# Designing a nanobody against a bacterial DUF1329 domain-containing protein

The chemical problem at this site on a bacterial DUF1329 domain-containing protein is to cover hydrophobic and aromatic side chains on a set of strands while accommodating the charged and polar groups around them. Every structure here, and every gain, loss or tie, is estimated by computation rather than measured.

Target sequence: MTRLPVVAFALLTAAAVEPQVLTELPRAANGRPDLSGVWQTLNTAHWNLEPHVSDYPVLLELGAQFAVPPGPGVVVGGEIPYLPEARAERDRRFENRLADDPEGKCYMGGVPRSTYMPYPFQILQNERDIVIYYQFATAFRRIFVDGKEEAPLDSWMGWSNGRWDGDTFVVEVTGLNGLTWLDRAGNYASGNARITERYTPLGPNHLQYEATIEDPTVFSRPWTIRMPLYRIVDEDFRVLEFKCEPYAEEKIYGHLRKPGTEPPAGASSR

Starting nanobody (VHH): QVQLQESGGGLVQAGGSLRLSCAASGSITSNDIVGWYRQAPGKQREFVAISWDTFTVSAGSVKGRFTISRDNAKNTVYLQMNSLEPEDTAVYYCNVNTRRGDYWGQGTQVTVSA

A model of the two together, with the target as the first chain:
Amino acid sequence: MTRLPVVAFALLTAAAVEPQVLTELPRAANGRPDLSGVWQTLNTAHWNLEPHVSDYPVLLELGAQFAVPPGPGVVVGGEIPYLPEARAERDRRFENRLADDPEGKCYMGGVPRSTYMPYPFQILQNERDIVIYYQFATAFRRIFVDGKEEAPLDSWMGWSNGRWDGDTFVVEVTGLNGLTWLDRAGNYASGNARITERYTPLGPNHLQYEATIEDPTVFSRPWTIRMPLYRIVDEDFRVLEFKCEPYAEEKIYGHLRKPGTEPPAGASSR
Amino acid sequence: QVQLQESGGGLVQAGGSLRLSCAASGSITSNDIVGWYRQAPGKQREFVAISWDTFTVSAGSVKGRFTISRDNAKNTVYLQMNSLEPEDTAVYYCNVNTRRGDYWGQGTQVTVSA
Repeated sequence: MTRLPVVAFALLTAAAVEPQVLTELPRAANGRPDLSGVWQTLNTAHWNLEPHVSDYPVLLELGAQFAVPPGPGVVVGGEIPYLPEARAERDRRFENRLADDPEGKCYMGGVPRSTYMPYPFQILQNERDIVIYYQFATAFRRIFVDGKEEAPLDSWMGWSNGRWDGDTFVVEVTGLNGLTWLDRAGNYASGNARITERYTPLGPNHLQYEATIEDPTVFSRPWTIRMPLYRIVDEDFRVLEFKCEPYAEEKIYGHLRKPGTEPPAGASSR
Repeated sequence: QVQLQESGGGLVQAGGSLRLSCAASGSITSNDIVGWYRQAPGKQREFVAISWDTFTVSAGSVKGRFTISRDNAKNTVYLQMNSLEPEDTAVYYCNVNTRRGDYWGQGTQVTVSA
């Protein structure tokens, strides 16, 4: 009697993991994946999309508050392919991030940034379309499935036309106002950006999220971020209203802001 | 093209109630998102409430006090505002988001006196 027959029996009982099939990918009445639920990321992408080391807070007197954790990055291939002038602009944004980052002023996160902010979001799906409610800045996105309309105006959250590609939900995003940053490190795109998001179910509680960013005025080629999204499975959980406190931030370190860093006119109307 | 016209704003004392109406020039369906937003002087426009299909969401600052509703047969969106506070003073905007576009009203002033 060898241990191989017992291992083969254990593998057969592991093959009876068909109970994981009982948690099959949820499906809507139209047979598409049901992406409805509360989701979040677990990474450091909102600090920097590229690989990054631990760093001090922008103001040393803050101690651990706003200190930068290390992270492997989420950019496929590791590097954002900036054009030379755009890289200089990213570096200028980084140097001025205390005063200039729209997050610090409680503007909407835009796309894709809202997805990897360290706050949950809710996907709502009906027979026709998808709506996403983001805790950060209480932002909403309407995603028109099989939509063909162009963005009527530029906005913080842009205009989203979606389609199904098998079990992957694909979203084409345009009409961004170019005022958002992609992270706290000053990474950015312009209002010319076209963003393709892909939501691919990996199981009932996990999605692979990809966003491909095209902006020939900023980047030498299209580039992609990739990360898992995790379902919050607590059925009593609700996406909380997020009160961004620009007044509290202003009280803590507003006296260190450079003059002329007020919000751009009209930016919040979208 | 959908044109939106808000009405029902005005001056009210704290603790009072108002009902805002938003008349749309075109059809509103359950798959259209209808919403209310507000902007106080010197502040960013903020979310108040939306309705989409069977889903509604209200801002935490107005939850339990404000109720969005809709009458699709009349192409009208409502905001019932109860227990009004001075902090509710703003211009209130109606929004309808459709497959063909995103439409806004011109706003109606709500002023809540202490």

Numbering runs sequentially along each chain, not by an antibody scheme. At the start, the binder's CDR2 lies across the target strands, with W52 against target L124, V131 and the residues between. Binder N31 in CDR1 and R99 in CDR3 both engage target D129, while framework F47 rests on target T138 and F140. Each variant is made from the parent, the best design so far.

## 1. T98D

The CDR3 swap T98D has an essentially neutral predicted effect. The threonine only grazes target F144 and W159, and the aspartate only grazes target R142. No salt bridge forms, so little seems to be gained or lost. The starting design remains the parent.

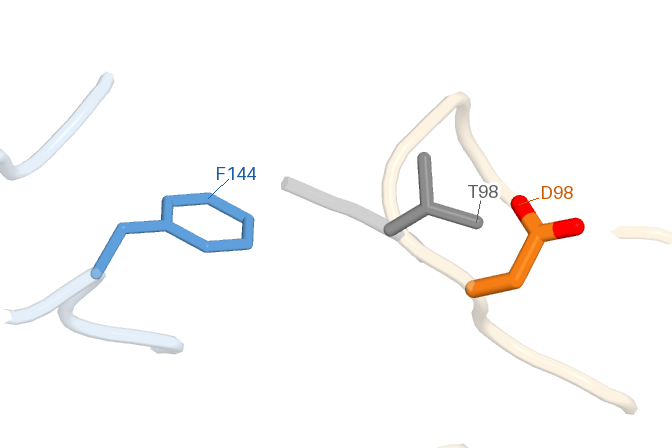
T98D beside target F144, with the old side chain in gray, the new one in orange and target residues in blue. Only one of the repeated predictions is pictured each time, with dashes for its possible hydrogen bonds; the discussion ignores those that don't recur across predictions.

## 2. I33V, N97H, R100N

Combining I33V in CDR1 with N97H and R100N in CDR3 makes binding far less likely, by the model. In the parent, I33 packs against target V131 and R142, N97 has a backbone hydrogen bond to R142, and R100 has no lasting contact. The variant cannot be placed reliably. Disturbing two neighbors of target R142 may be costly, but no swap can be singled out, and none is kept.

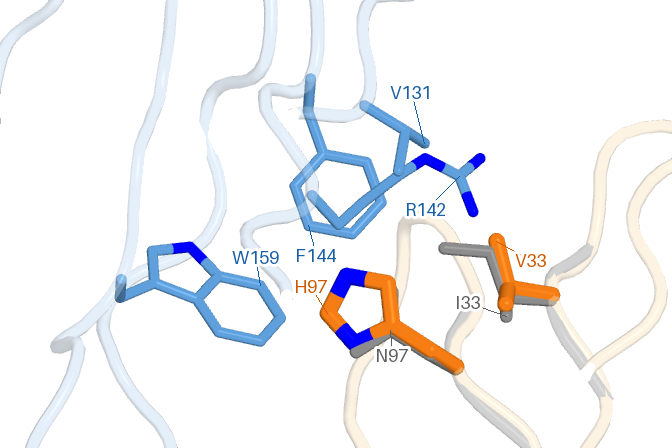
N97H and I33V laid onto the parent's pose, with target V131, R142, F144 and W159.

## 3. D53E, T98N

With D53E in CDR2 and T98N in CDR3, the nanobody is expected to be a stronger binder. The longer glutamate keeps the aspartate's hydrogen bond to target N126 and also packs against it. N98 brushes target F144 and W159 as the threonine did, while binder F55 gains contact with target Y133. CDR2 may be better seated, though either swap could be responsible. This variant becomes the parent.

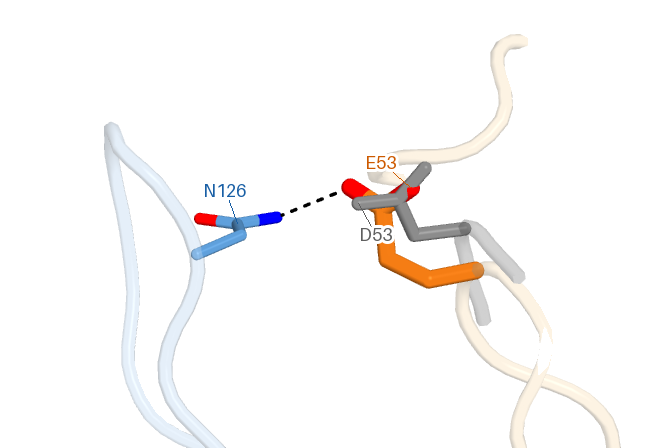
D53E next to target N126.

## 4. F55M

The predicted effect of F55M, in CDR2, is negative. Phenylalanine packs against both target L124 and Y133, whereas methionine keeps only L124. A flat, rigid ring probably fills this patch better than a flexible chain does. F55 stays.

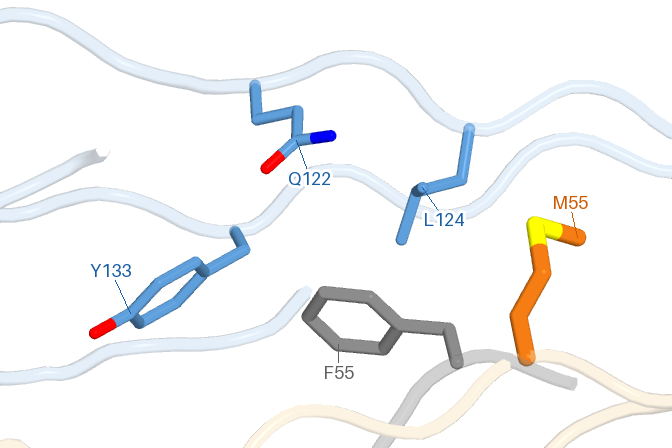
F55M with target Q122, L124 and Y133.

## 5. N31G, F55R, V57A

N31G in CDR1, together with F55R and V57A in CDR2, is expected to give a much weaker binder. The parent's N31 hydrogen-bonds to target N126 and D129 and, through a backbone bond, to R142. Binder F55 and V57 between them cover target L124, Y133 and F140. No dependable pose emerges, plausibly because the swaps remove a polar anchor, shrink the hydrophobic cover and put a charge on it all at once. The parent stands.

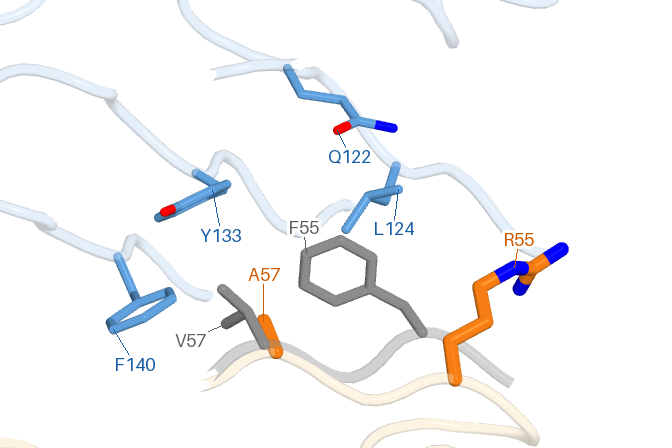
F55R and V57A overlaid on the parent's pose, near target Q122, L124, Y133 and F140.

## 6. D32H, F55G, R100W

By the model, a variant with D32H in CDR1, F55G in CDR2 and R100W in CDR3 is far less likely to bind. Binder D32 and R100 have only glancing contacts, with target R142 and E149 respectively. Glycine at 55 removes the ring from target L124 and Y133 and may loosen the loop. That makes it the natural suspect, but the pose is too uncertain to tell. All three are discarded.

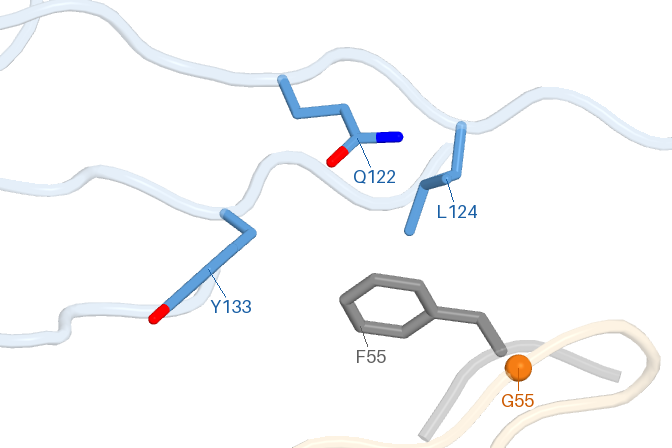
F55G placed on the parent's pose, with target Q122, L124 and Y133.

## 7. N31L, N97R, R99I

N31L in CDR1, with N97R and R99I in CDR3, has a strongly negative predicted effect. The parent's R99 forms a salt bridge with target D129, packs on F144 and hydrogen-bonds to the backbone of V145. Replacing it and binder N31 with hydrocarbons takes polar partners away from target D129, while the arginine at 97 may repel target R142. These are inferences, since the model finds no convincing placement. The parent is unchanged.

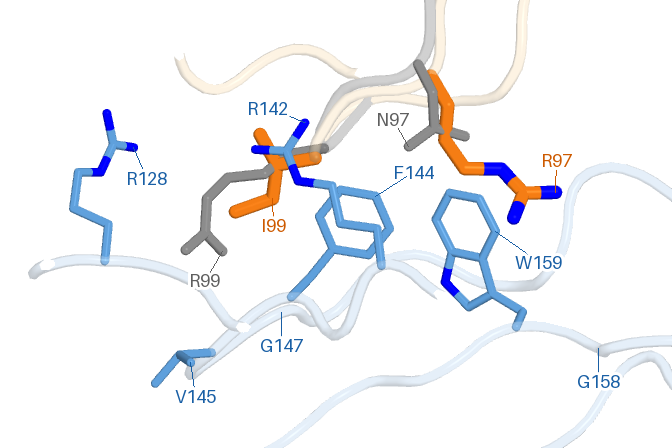
R99I and N97R among target R128, R142, F144, V145, G147, G158 and W159.

## 8. E53Q

The single CDR2 swap E53Q is expected to make a much weaker binder. The glutamate hydrogen-bonds to and packs against target N126, but with glutamine the complex has no reliable pose. The two side chains are nearly the same shape, which suggests that the charge or the stronger hydrogen-bond acceptance of a carboxylate matters. The contacts alone do not explain so large a loss. E53 is retained.

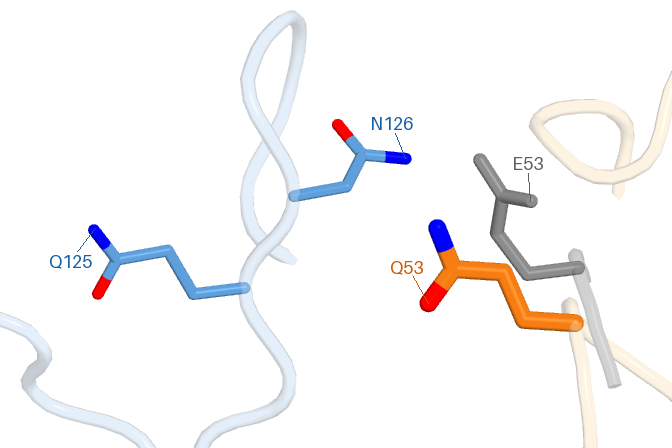
E53Q beside target Q125 and N126.

## 9. E53D, F55Y, V57I

Three CDR2 swaps, E53D, F55Y and V57I, make binding more likely, by the model. Aspartate returns to position 53 and both bonds to and packs against target N126, so the longer acid is not required. Y55 keeps target L124 and trades Y133 for a hydrogen bond to the backbone of Q125. The larger I57 still covers target Y133 and F140 and now reaches L124.

The pose also shifts, and binder S61 regains a backbone hydrogen bond to target E241. Fuller packing and added polar contacts could both contribute, so the credit is shared. This is the new parent.

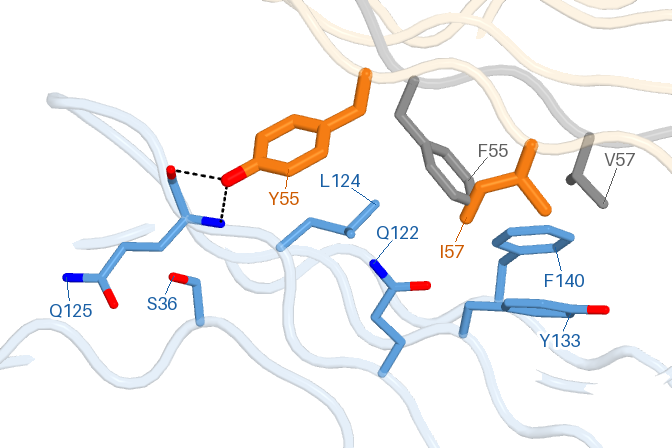
F55Y and V57I with target S36, Q122, L124, Q125, Y133 and F140.

## 10. I33Q, N95Y, D102Y

For I33Q in CDR1 with N95Y and D102Y in CDR3, the predicted effect is negative. Where isoleucine packed on target V131 and R142, glutamine only skims them and F140. Position 95 makes no steady contact in either form. Binder D102 lay against target R270, while Y102 packs on W159 and bonds to the backbone of G158. Those new contacts may not offset a polar group near target V131 or the loss of an acid beside R270. The swaps are dropped.

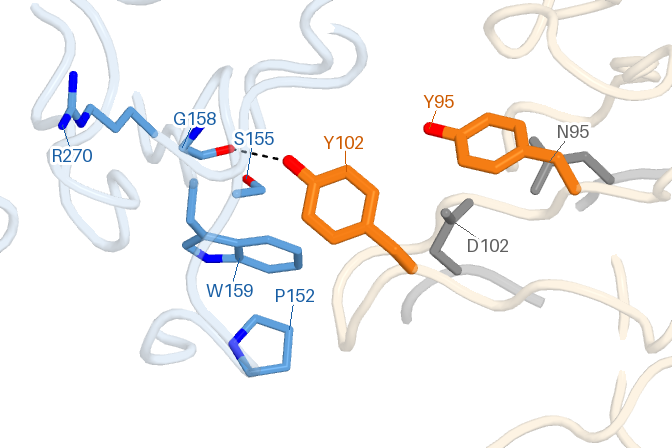
D102Y and N95Y with target P152, S155, G158, W159 and R270.

## 11. W52V, Y55W

Pairing W52V with Y55W in CDR2 leaves the nanobody far less likely to bind, by the model. The parent's W52 spans target L124, Q125, N126, D129, I130 and V131, a surface that valine is too small to cover. Tryptophan at 55 also lacks the tyrosine hydroxyl, the likely partner of the target's Q125 backbone. With no trustworthy pose, the two effects cannot be separated. Both original residues stay.

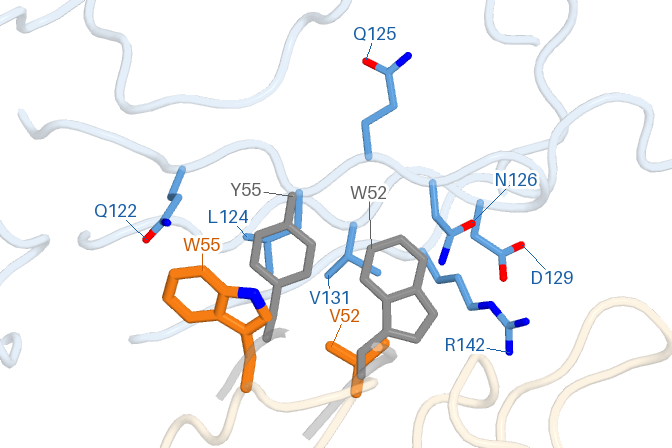
W52V and Y55W with target Q122, L124, Q125, N126, D129, V131 and R142.

## 12. Y55I, N97Y

A weaker binder is expected from Y55I in CDR2 plus N97Y in CDR3. Isoleucine still packs on target L124 but loses the hydrogen bond to Q125. Y97 packs against target R142 and W159, where the asparagine had only light contact with R142 and F144. The extra CDR3 packing apparently does not compensate for the change at 55, or brings a cost of its own. Neither swap is carried forward.

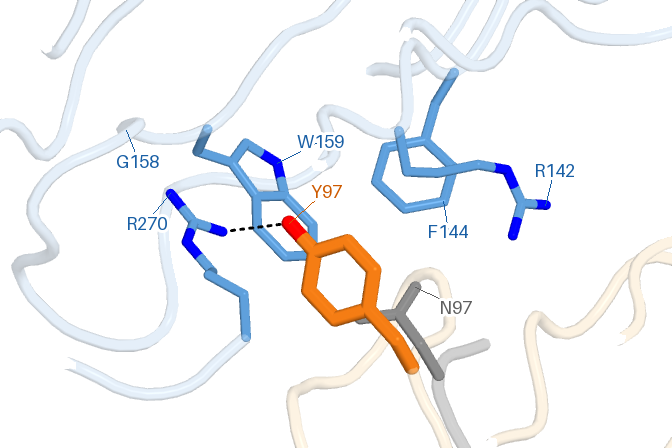
N97Y near target R142, F144, G158, W159 and R270.

## 13. I33L

On its own, the CDR1 swap I33L has a positive predicted effect. Isoleucine packs against target V131 and R142, yet leucine merely brushes R142, so the contacts do not account for the gain. Moving the branch point away from the backbone may let the loop or its neighbors settle better. L33 joins the parent.

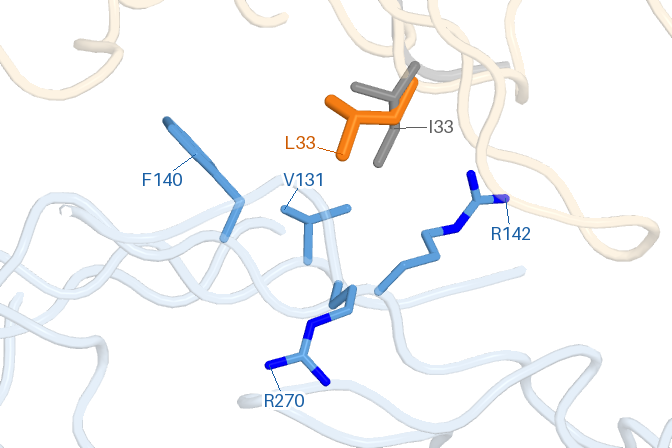
I33L with target V131, F140, R142 and R270.

## 14. I50L

With I50L in CDR2, the nanobody is about as likely to bind as the parent, by the model. Both isomers pack on target F140, which suggests that this spot accepts either branching pattern. I50 is kept.

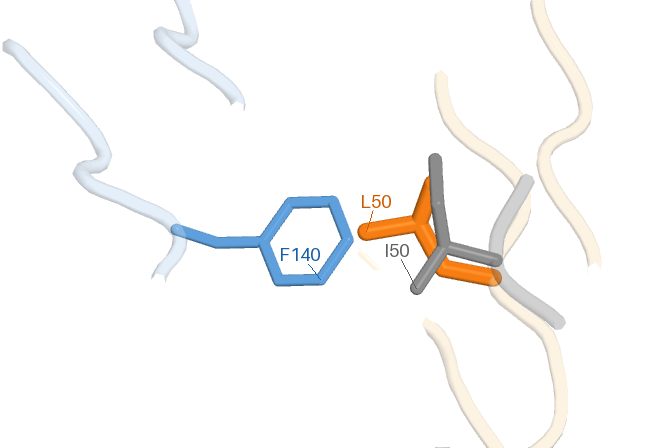
I50L against target F140.

## What this target wants

The best design overall is variant 13, which differs from the start by I33L, F55Y, V57I and T98N. It is expected to be a much stronger binder than the start, and its interface is modelled with confidence.

Final sequence: QVQLQESGGGLVQAGGSLRLSCAASGSITSNDLVGWYRQAPGKQREFVAISWDTYTISAGSVKGRFTISRDNAKNTVYLQMNSLEPEDTAVYYCNVNNRRGDYWGQGTQVTVSA

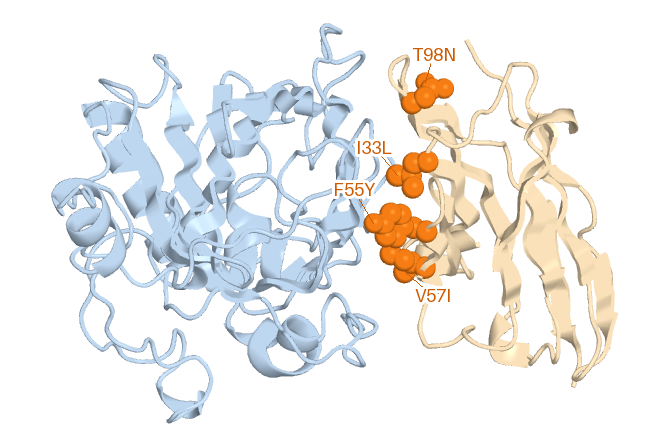
The final complex, with the target in pale blue, the binder in pale orange and side chains that differ from the start as orange spheres.

The predictions favor a CDR2 that covers the target strands with large side chains: tryptophan at 52, tyrosine at 55 to meet target L124 and the Q125 backbone, and isoleucine at 57 over L124 and Y133. Binder F47 and either isoleucine or leucine at 50 cover target F140. Beside target N126, position 53 favors an acid of either length. Leucine is preferred to isoleucine at 33, for reasons the contacts leave open.

Around that core, the favored designs keep N31 bonded to target N126, D129 and R142, and R99 in salt bridges with target D129 and E149. The evidence for these two residues, as for W52, comes from their contacts and from combined swaps.

The clearest things to avoid are glutamine at 53 and a nonaromatic residue at 55. The predictions also disfavor combinations that shrink W52 or strip the polar partners from target D129, and variants with new tyrosines in CDR3 fare worse despite their added contacts. Like charges remain between binder E46 and target E241, and between binder K63 and target R238; the effect of relieving them is untested.